Student: The target is the transposase TnpC homeodomain domain-containing protein from Methylobacterium, possibly just one domain of it: MTEPTSTIDADEAAFLDLHGQREELERQLALVQLKRQFGPGQDAIDQATADEQSLLVSLDRVMTLIRAAEYKRLPNARRW

The starting design is a 74-residue minibinder: MSDARAIYLIIQAYQAGDYDRIERVVAGQDAESLVRTLKEIIASGYTPKGEREFKNVLKILKVLRVEQAARANQ

Predicted starting complex, target first:
Amino acid sequence: MTEPTSTIDADEAAFLDLHGQREELERQLALVQLKRQFGPGQDAIDQATADEQSLLVSLDRVMTLIRAAEYKRLPNARRW
Amino acid sequence: MSDARAIYLIIQAYQAGDYDRIERVVAGQDAESLVRTLKEIIASGYTPKGEREFKNVLKILKVLRVEQAARANQ
């Protein structure tokens, strides 16, 4: 076992963490979308609408990082 | 896919009357986990119409849970 394997494990851990963030944001977004659609009053709907926009911004940032990390994991991406 | 995301898609399919889509989404998920999560969603509070739809979807998921368990035992 050598340092190259440890470096790969660290990159994979970071990649898995990004996907964990994505999944949590998608979970929160789904709940907010249900509140926007079925919320029990205009105040709740307005809050859910604001929350949805904030979550979409956060999700876009996380997706950008995931796409960048995917390029690093392409088959031709080597440590040299 | 998260349970909440799957439930959102299932509710959209239910409103569209697309029961084949409901089955397809559930087939890729753990139906027991979806039932648990939808119960939590219902408890968080919605309009009477929304709550009624969620309870109808819950009945569908409970049937699909039984079917999923039956296939696992074959």

Where do they meet?

Tutor: The site is a helical stretch of the target, with Arg27, Ala30, Leu31, Gln33, Leu34, Lys35, Gln37 and Phe38, followed by Gly39 and Pro40 in a loop. All structures and binding effects here are computed, not measured. Each trial alters the baseline, meaning the best design so far.

Student: What happens with I41M and S44Q, in the binder's helix 3?

Tutor: Ile41 rests against target Leu31 and Leu34, and Ser44 makes a backbone hydrogen bond to target Lys35. The pair ranks worse than the start. The variant cannot be placed reliably, so contacts offer no explanation, though longer side chains may fit poorly here.

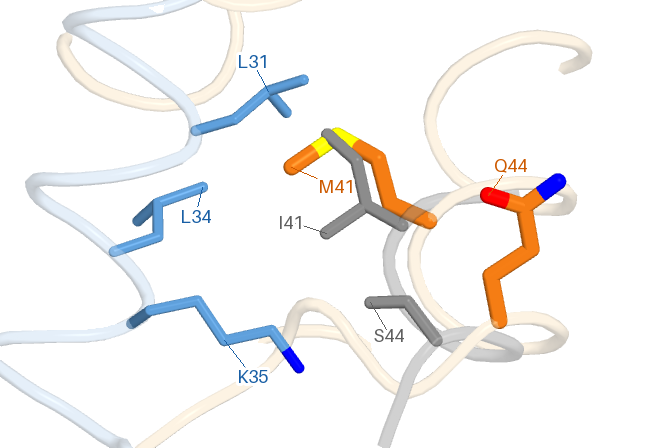
I41M and S44Q laid onto the earlier pose near target Leu31, Leu34 and Lys35, with old side chains gray, new ones orange and target residues blue. In every panel, a dashed line is a polar contact in that particular model; the text counts only contacts that most of the models share.

Student: And I11V, in helix 1?

Tutor: Ile11 touches target Leu34 and Phe38. The change is computed to be about neutral, so the baseline stays. Valine, one carbon smaller, keeps only the Phe38 contact, which apparently suffices.

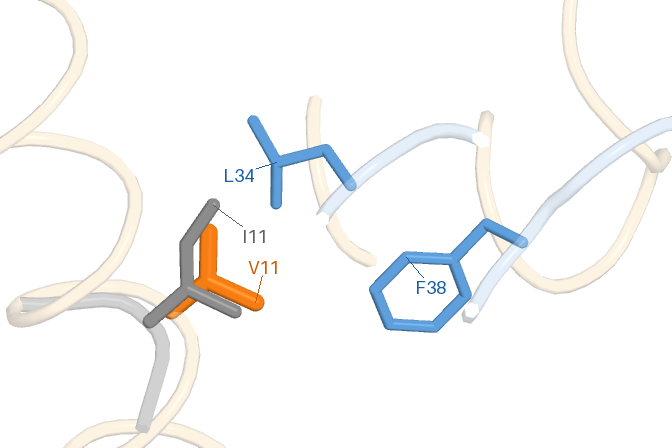
I11V beside target Leu34 and Phe38.

Student: What about E53I, in helix 4?

Tutor: Glu53 only grazes target Phe38. The change is predicted to strengthen binding greatly and enters the baseline. Ile53 settles against Phe38, probably because a hydrocarbon side chain covers an aromatic ring better than a carboxylate that prefers water.

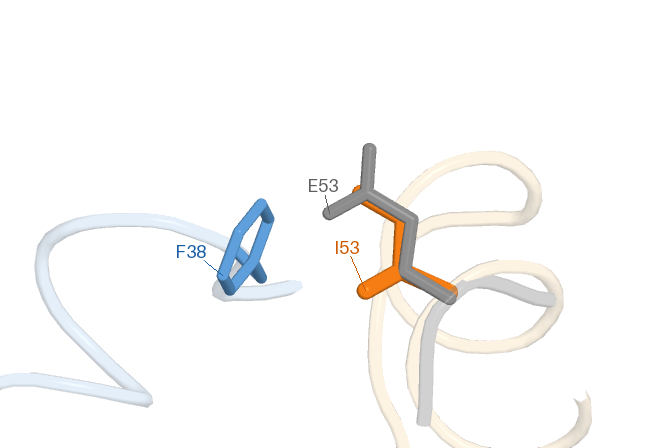
E53I beside target Phe38.

Student: How do Q15Y and Y46E fare together?

Tutor: In this baseline, Gln15 in helix 1 brushes target Gln37 and Phe38, while Tyr46, in the loop after helix 3, lies against target Lys35. The pair ranks about level and is not kept. Tyr15 has no lasting contact, whereas Glu46 stays against Lys35 and forms a salt bridge with it. Binder Pro48 and Lys49 reach target Gly39, but binder Ala4 leaves target Arg27. Gains and losses may cancel.

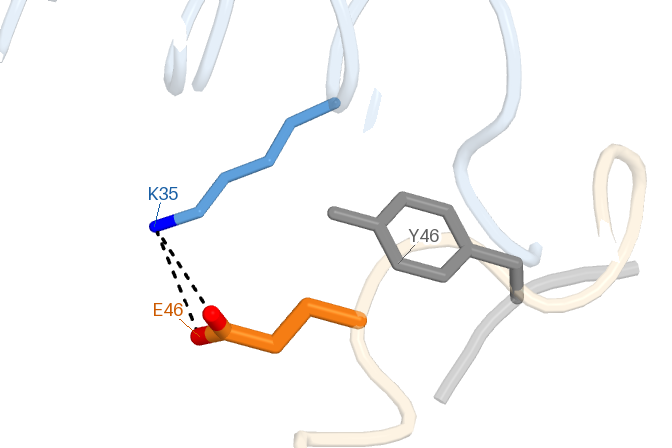
Y46E beside target Lys35, with the old binder laid onto the new pose.

Student: What of T47L with I53M?

Tutor: Thr47, in that same loop, and Ile53 both touch target Phe38. The combination is expected to hurt. Leu47 reaches target Leu34, Lys35 and Phe38, and Met53 stays on Phe38, but binder Ile41 loses target Leu31. The wider loop contact may come at the expense of fit elsewhere, though neither change can be blamed alone.

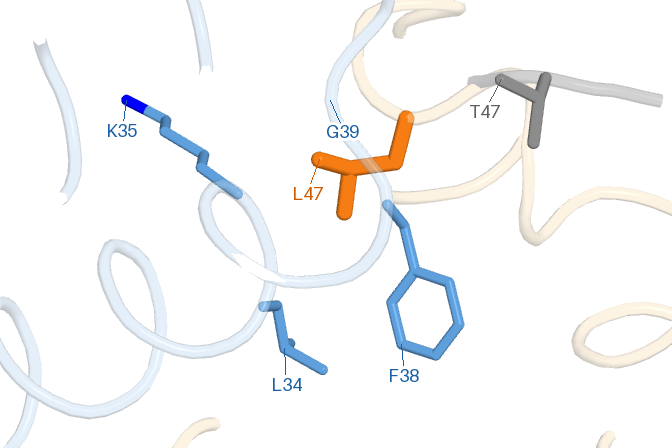
T47L near target Leu34, Lys35, Phe38 and Gly39, with the old binder laid onto the new pose.

Student: And F54V, in helix 4?

Tutor: Phe54 sits against target Leu34 and Phe38. The change is predicted to weaken binding sharply. No trustworthy arrangement emerges, but valine is plausibly too small to fill the space the ring occupies.

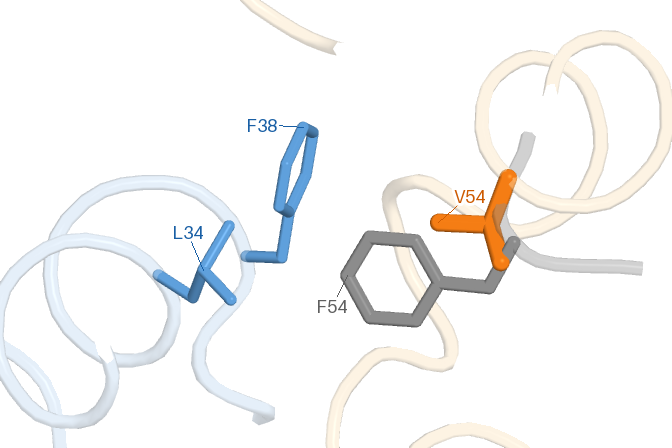
F54V beside target Leu34 and Phe38.

Student: What do Q15I and Y46L do?

Tutor: Gln15 skims target Gln37 and Phe38, and Tyr46 leans on target Lys35. This variant is far inferior by the score. Ile15 only grazes Phe38, and Leu46 contacts Phe38 instead of Lys35. Leaving Lys35 may be the cost, although the two changes are not separated.

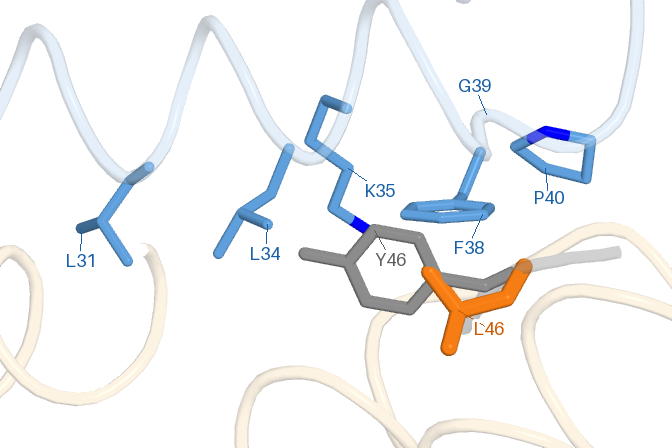
Y46L among target Leu31, Leu34, Lys35, Phe38, Gly39 and Pro40.

Student: How about T47N with K49E?

Tutor: Thr47 touches target Phe38, while Lys49 in helix 4 has no stable partner on the target. The pair is computed to be favorable, and both join E53I in the baseline. Asn47 still touches Phe38, makes a backbone-to-backbone hydrogen bond with it, and also hydrogen bonds to the backbone of target Phe38 and Gly39. Glu49 lies against Phe38. An amide likely suits the exposed backbone where the target helix ends, but either change could supply the gain.

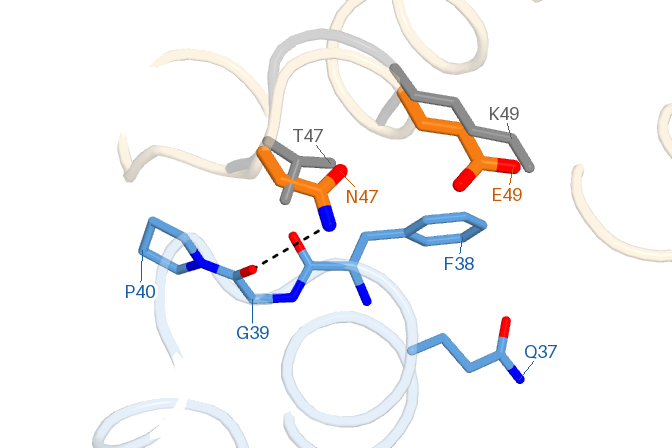
T47N and K49E near target Gln37, Phe38, Gly39 and Pro40.

Student: What does Y46S do on its own?

Tutor: In the new baseline, Tyr46 spans target Leu34, Lys35 and Phe38. Serine ranks worse. It retains only Lys35, and binder Ser44 loses its hydrogen bonds to that lysine. Binder Ile11 trades Leu34 for Phe38, while Asn47 gains Leu34 and a hydrogen bond to the Lys35 backbone. These adjustments seem not to make up for the missing ring.

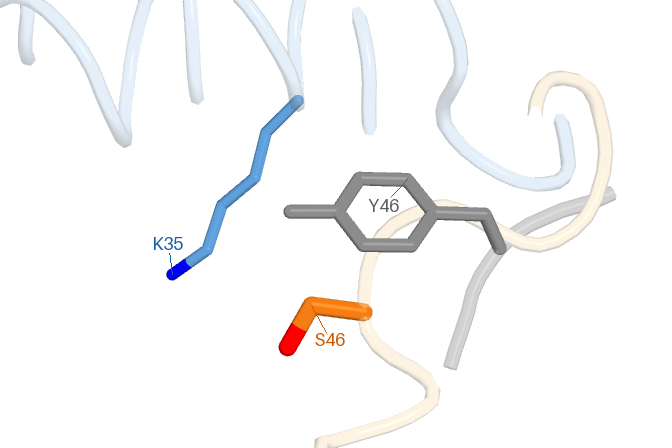
Y46S beside target Lys35, with the old binder laid onto the new pose.

Student: And Y46A?

Tutor: It replaces the same tyrosine on target Leu34, Lys35 and Phe38, and is expected to hurt badly. Ala46 makes only glancing contact with target Lys35, Phe38, Gly39 and Pro40, and the other binder contacts rearrange as with serine. Its looser hold on Lys35 may explain the larger penalty.

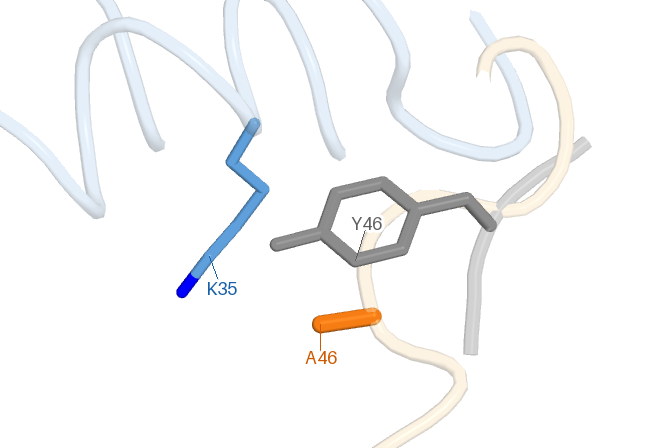
Y46A beside target Lys35, with the old binder laid onto the new pose.

Student: What comes of Y8L with A70L?

Tutor: Tyr8, in helix 1, lies against target Gln33 and Leu34 and hydrogen bonds to target Gln37. Ala70, in helix 4, makes no consistent contact. Predicted binding is essentially unchanged, so the baseline stands. Leu8 gives up the hydrogen bond but covers target Ala30, Gln33 and Leu34, perhaps an even trade. Leu70 stays out of the interface.

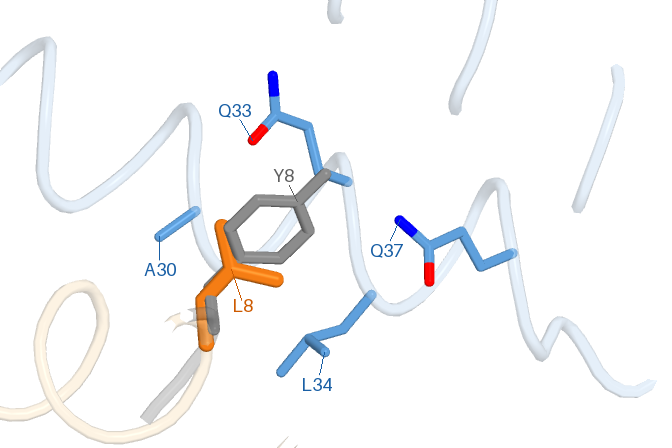
Y8L near target Ala30, Gln33, Leu34 and Gln37.

Student: How does I11L compare?

Tutor: Ile11 touches target Leu34 in this baseline. Leucine ranks far worse, and the model gives no dependable placement. Since valine is tolerated in the starting design, this position may need branching next to the backbone, which valine and isoleucine share and leucine lacks.

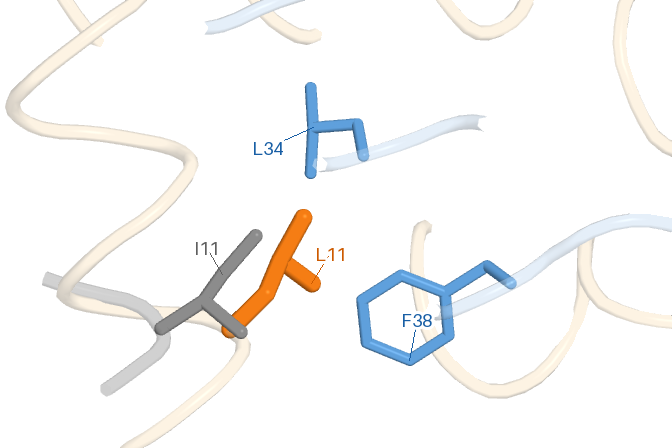
I11L beside target Leu34 and Phe38.

Student: What about Y8T with G45W?

Tutor: Tyr8 contacts target Gln33, Leu34 and Gln37, and Gly45, in the binder's loop, makes a backbone hydrogen bond to target Lys35. The pair is computed to be strongly unfavorable, and its position on the target is uncertain. Threonine may be too short, or tryptophan may distort a turn suited to glycine; this trial cannot tell which.

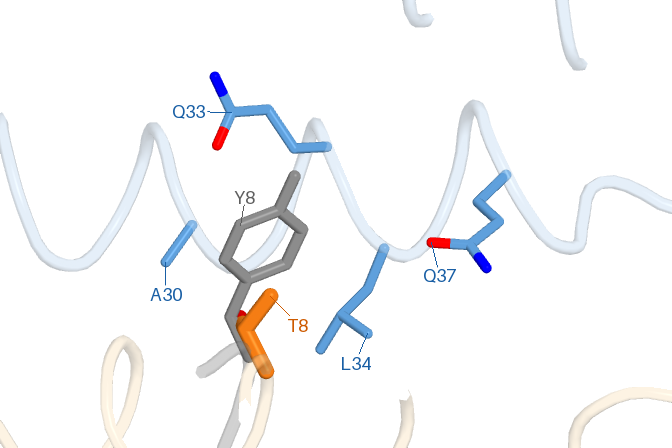
Y8T near target Ala30, Gln33, Leu34 and Gln37.

Student: And Y46M with N47T?

Tutor: Tyr46 covers target Leu34, Lys35 and Phe38, and Asn47 bonds to the backbone of target Phe38 and Gly39. Together the changes are predicted to weaken binding greatly. Met46 touches only Phe38, and Thr47 keeps only the backbone-to-backbone bond. Binder Ile11 gains Phe38, but Ile41 loses Leu34 and Ser44 loses its bonds to Lys35. The loop probably loosens at both Lys35 and the end of the target helix.

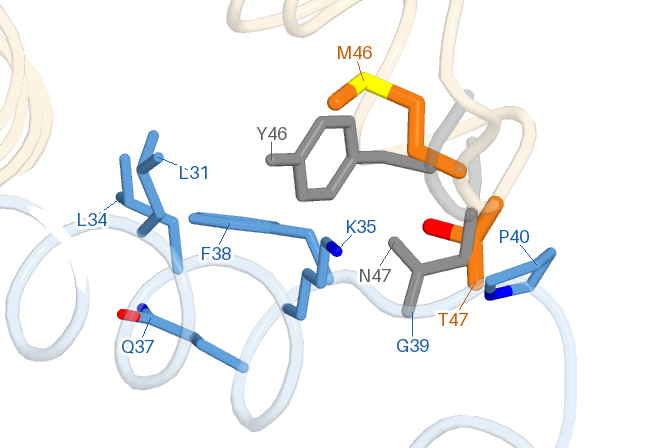
Y46M and N47T among target Leu31, Leu34, Lys35, Gln37, Phe38, Gly39 and Pro40.

Student: What does S2Y do?

Tutor: Ser2, in the loop at the binder's N-terminus, rests against target Arg27. Tyrosine is inferior by the score. It hardly reaches Arg27, suggesting that a bulky ring cannot sit where serine does.

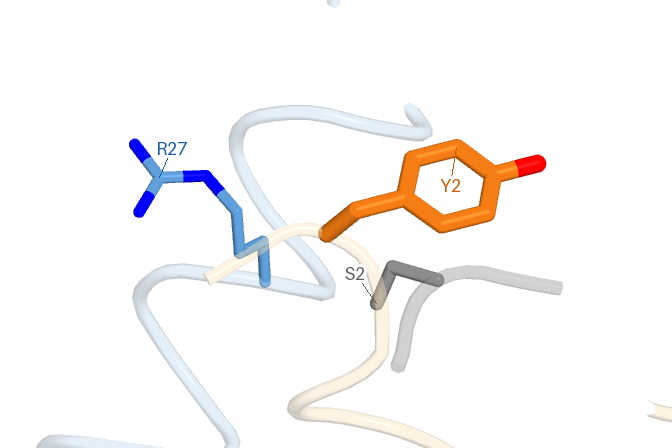
S2Y beside target Arg27, with the old binder laid onto the new pose.

Student: How do I11R and Y46L fare?

Tutor: Both original residues touch target Leu34, and Tyr46 also meets Lys35 and Phe38. The pair is expected to hurt severely. Arg11 hydrogen bonds to target Gln37 and touches Phe38, Leu46 keeps only Phe38, and binder Asn47 loses hydrogen bonds to the backbone of Phe38 and Gly39. Less cover for Leu34 and Lys35 is a plausible cause, though neither change is isolated.

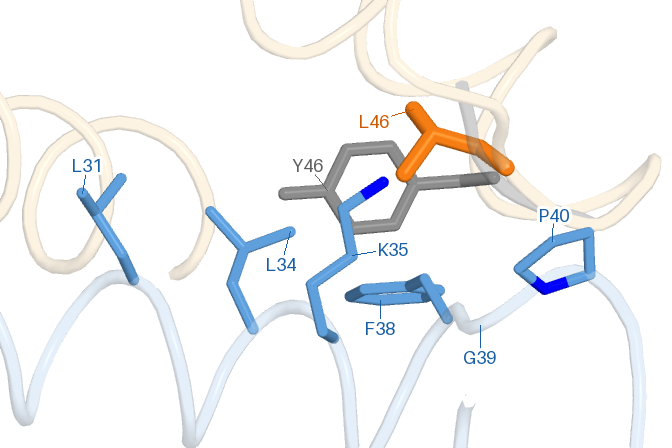
Y46L among target Leu31, Leu34, Lys35, Phe38, Gly39 and Pro40.

Student: What about G50I, in helix 4?

Tutor: Gly50 is just within reach of target Phe38. The change is computed to be highly unfavorable. No reliable complex is predicted, but isoleucine may take up room that the target's ring needs.

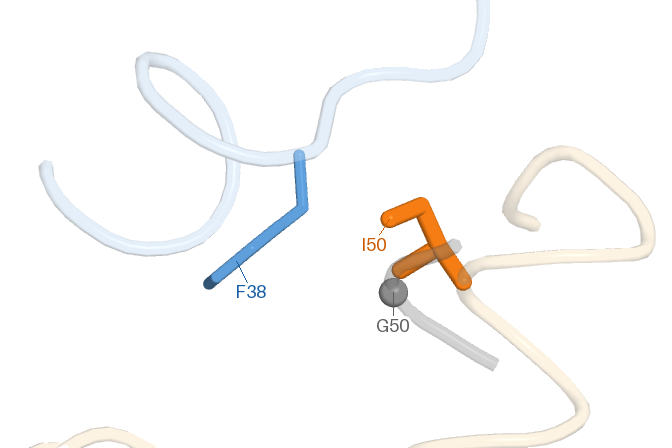
G50I beside target Phe38.

Student: And S2E?

Tutor: Ser2 again starts against target Arg27. Glutamate ranks far worse. Despite the opposite charges, no salt bridge appears: Glu2 has no persistent target contact, and the binder shifts position. The contacts do not explain why it moves.

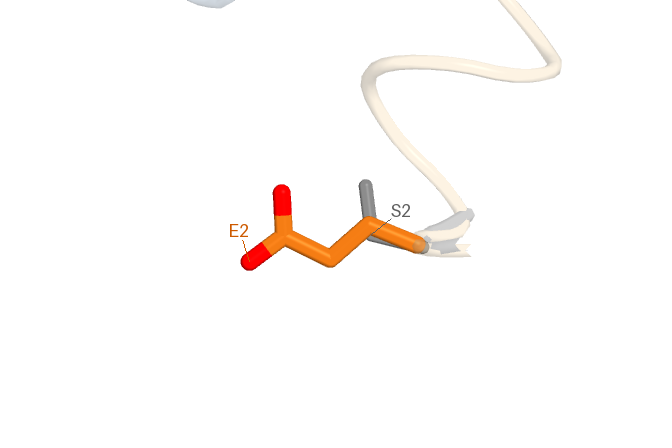
S2E with the old binder laid onto the new pose and no target residue close enough to be drawn.

Student: Which design is best overall?

Tutor: The one carrying E53I, T47N and K49E. It ranks far better than the start, and its interface is predicted with confidence: MSDARAIYLIIQAYQAGDYDRIERVVAGQDAESLVRTLKEIIASGYNPEGERIFKNVLKILKVLRVEQAARANQ

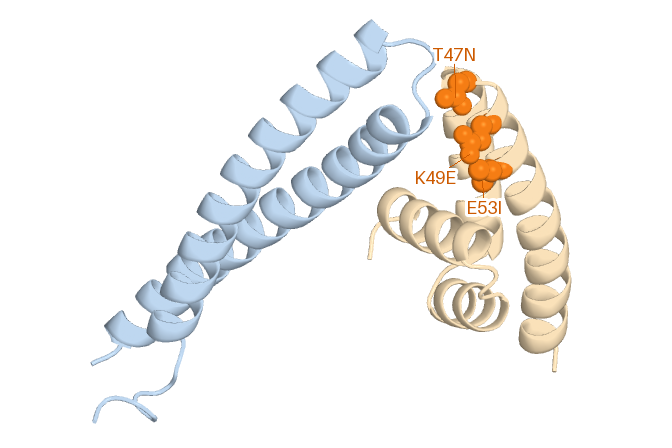
The whole final complex, with the target pale blue, the binder pale orange and the E53I, T47N and K49E side chains as orange spheres.

Student: So what does this target want from a binder?

Tutor: The predictions favor hydrophobic cover for target Leu31, Leu34 and Phe38. On the binder, that means isoleucine at 53, the large ring of Phe54, and isoleucine or valine at 11, supported by Ala4, Ile41 and tyrosine or leucine at 8.

They also favor a loop that holds target Lys35 and the end of its helix. Binder Ser44 and Gly45 hydrogen bond to that lysine and Tyr46 lies against it, while Asn47, favored together with Glu49, bonds to the backbone of target Phe38 and Gly39. Among replacements at 46, only glutamate breaks even, and that is alongside Q15Y in an earlier baseline.

The predictions argue against shrinking binder positions 46 or 54 to small side chains, giving up contact with target Lys35, and putting leucine at 11. They also favor keeping binder Gly50 and Ser2 small.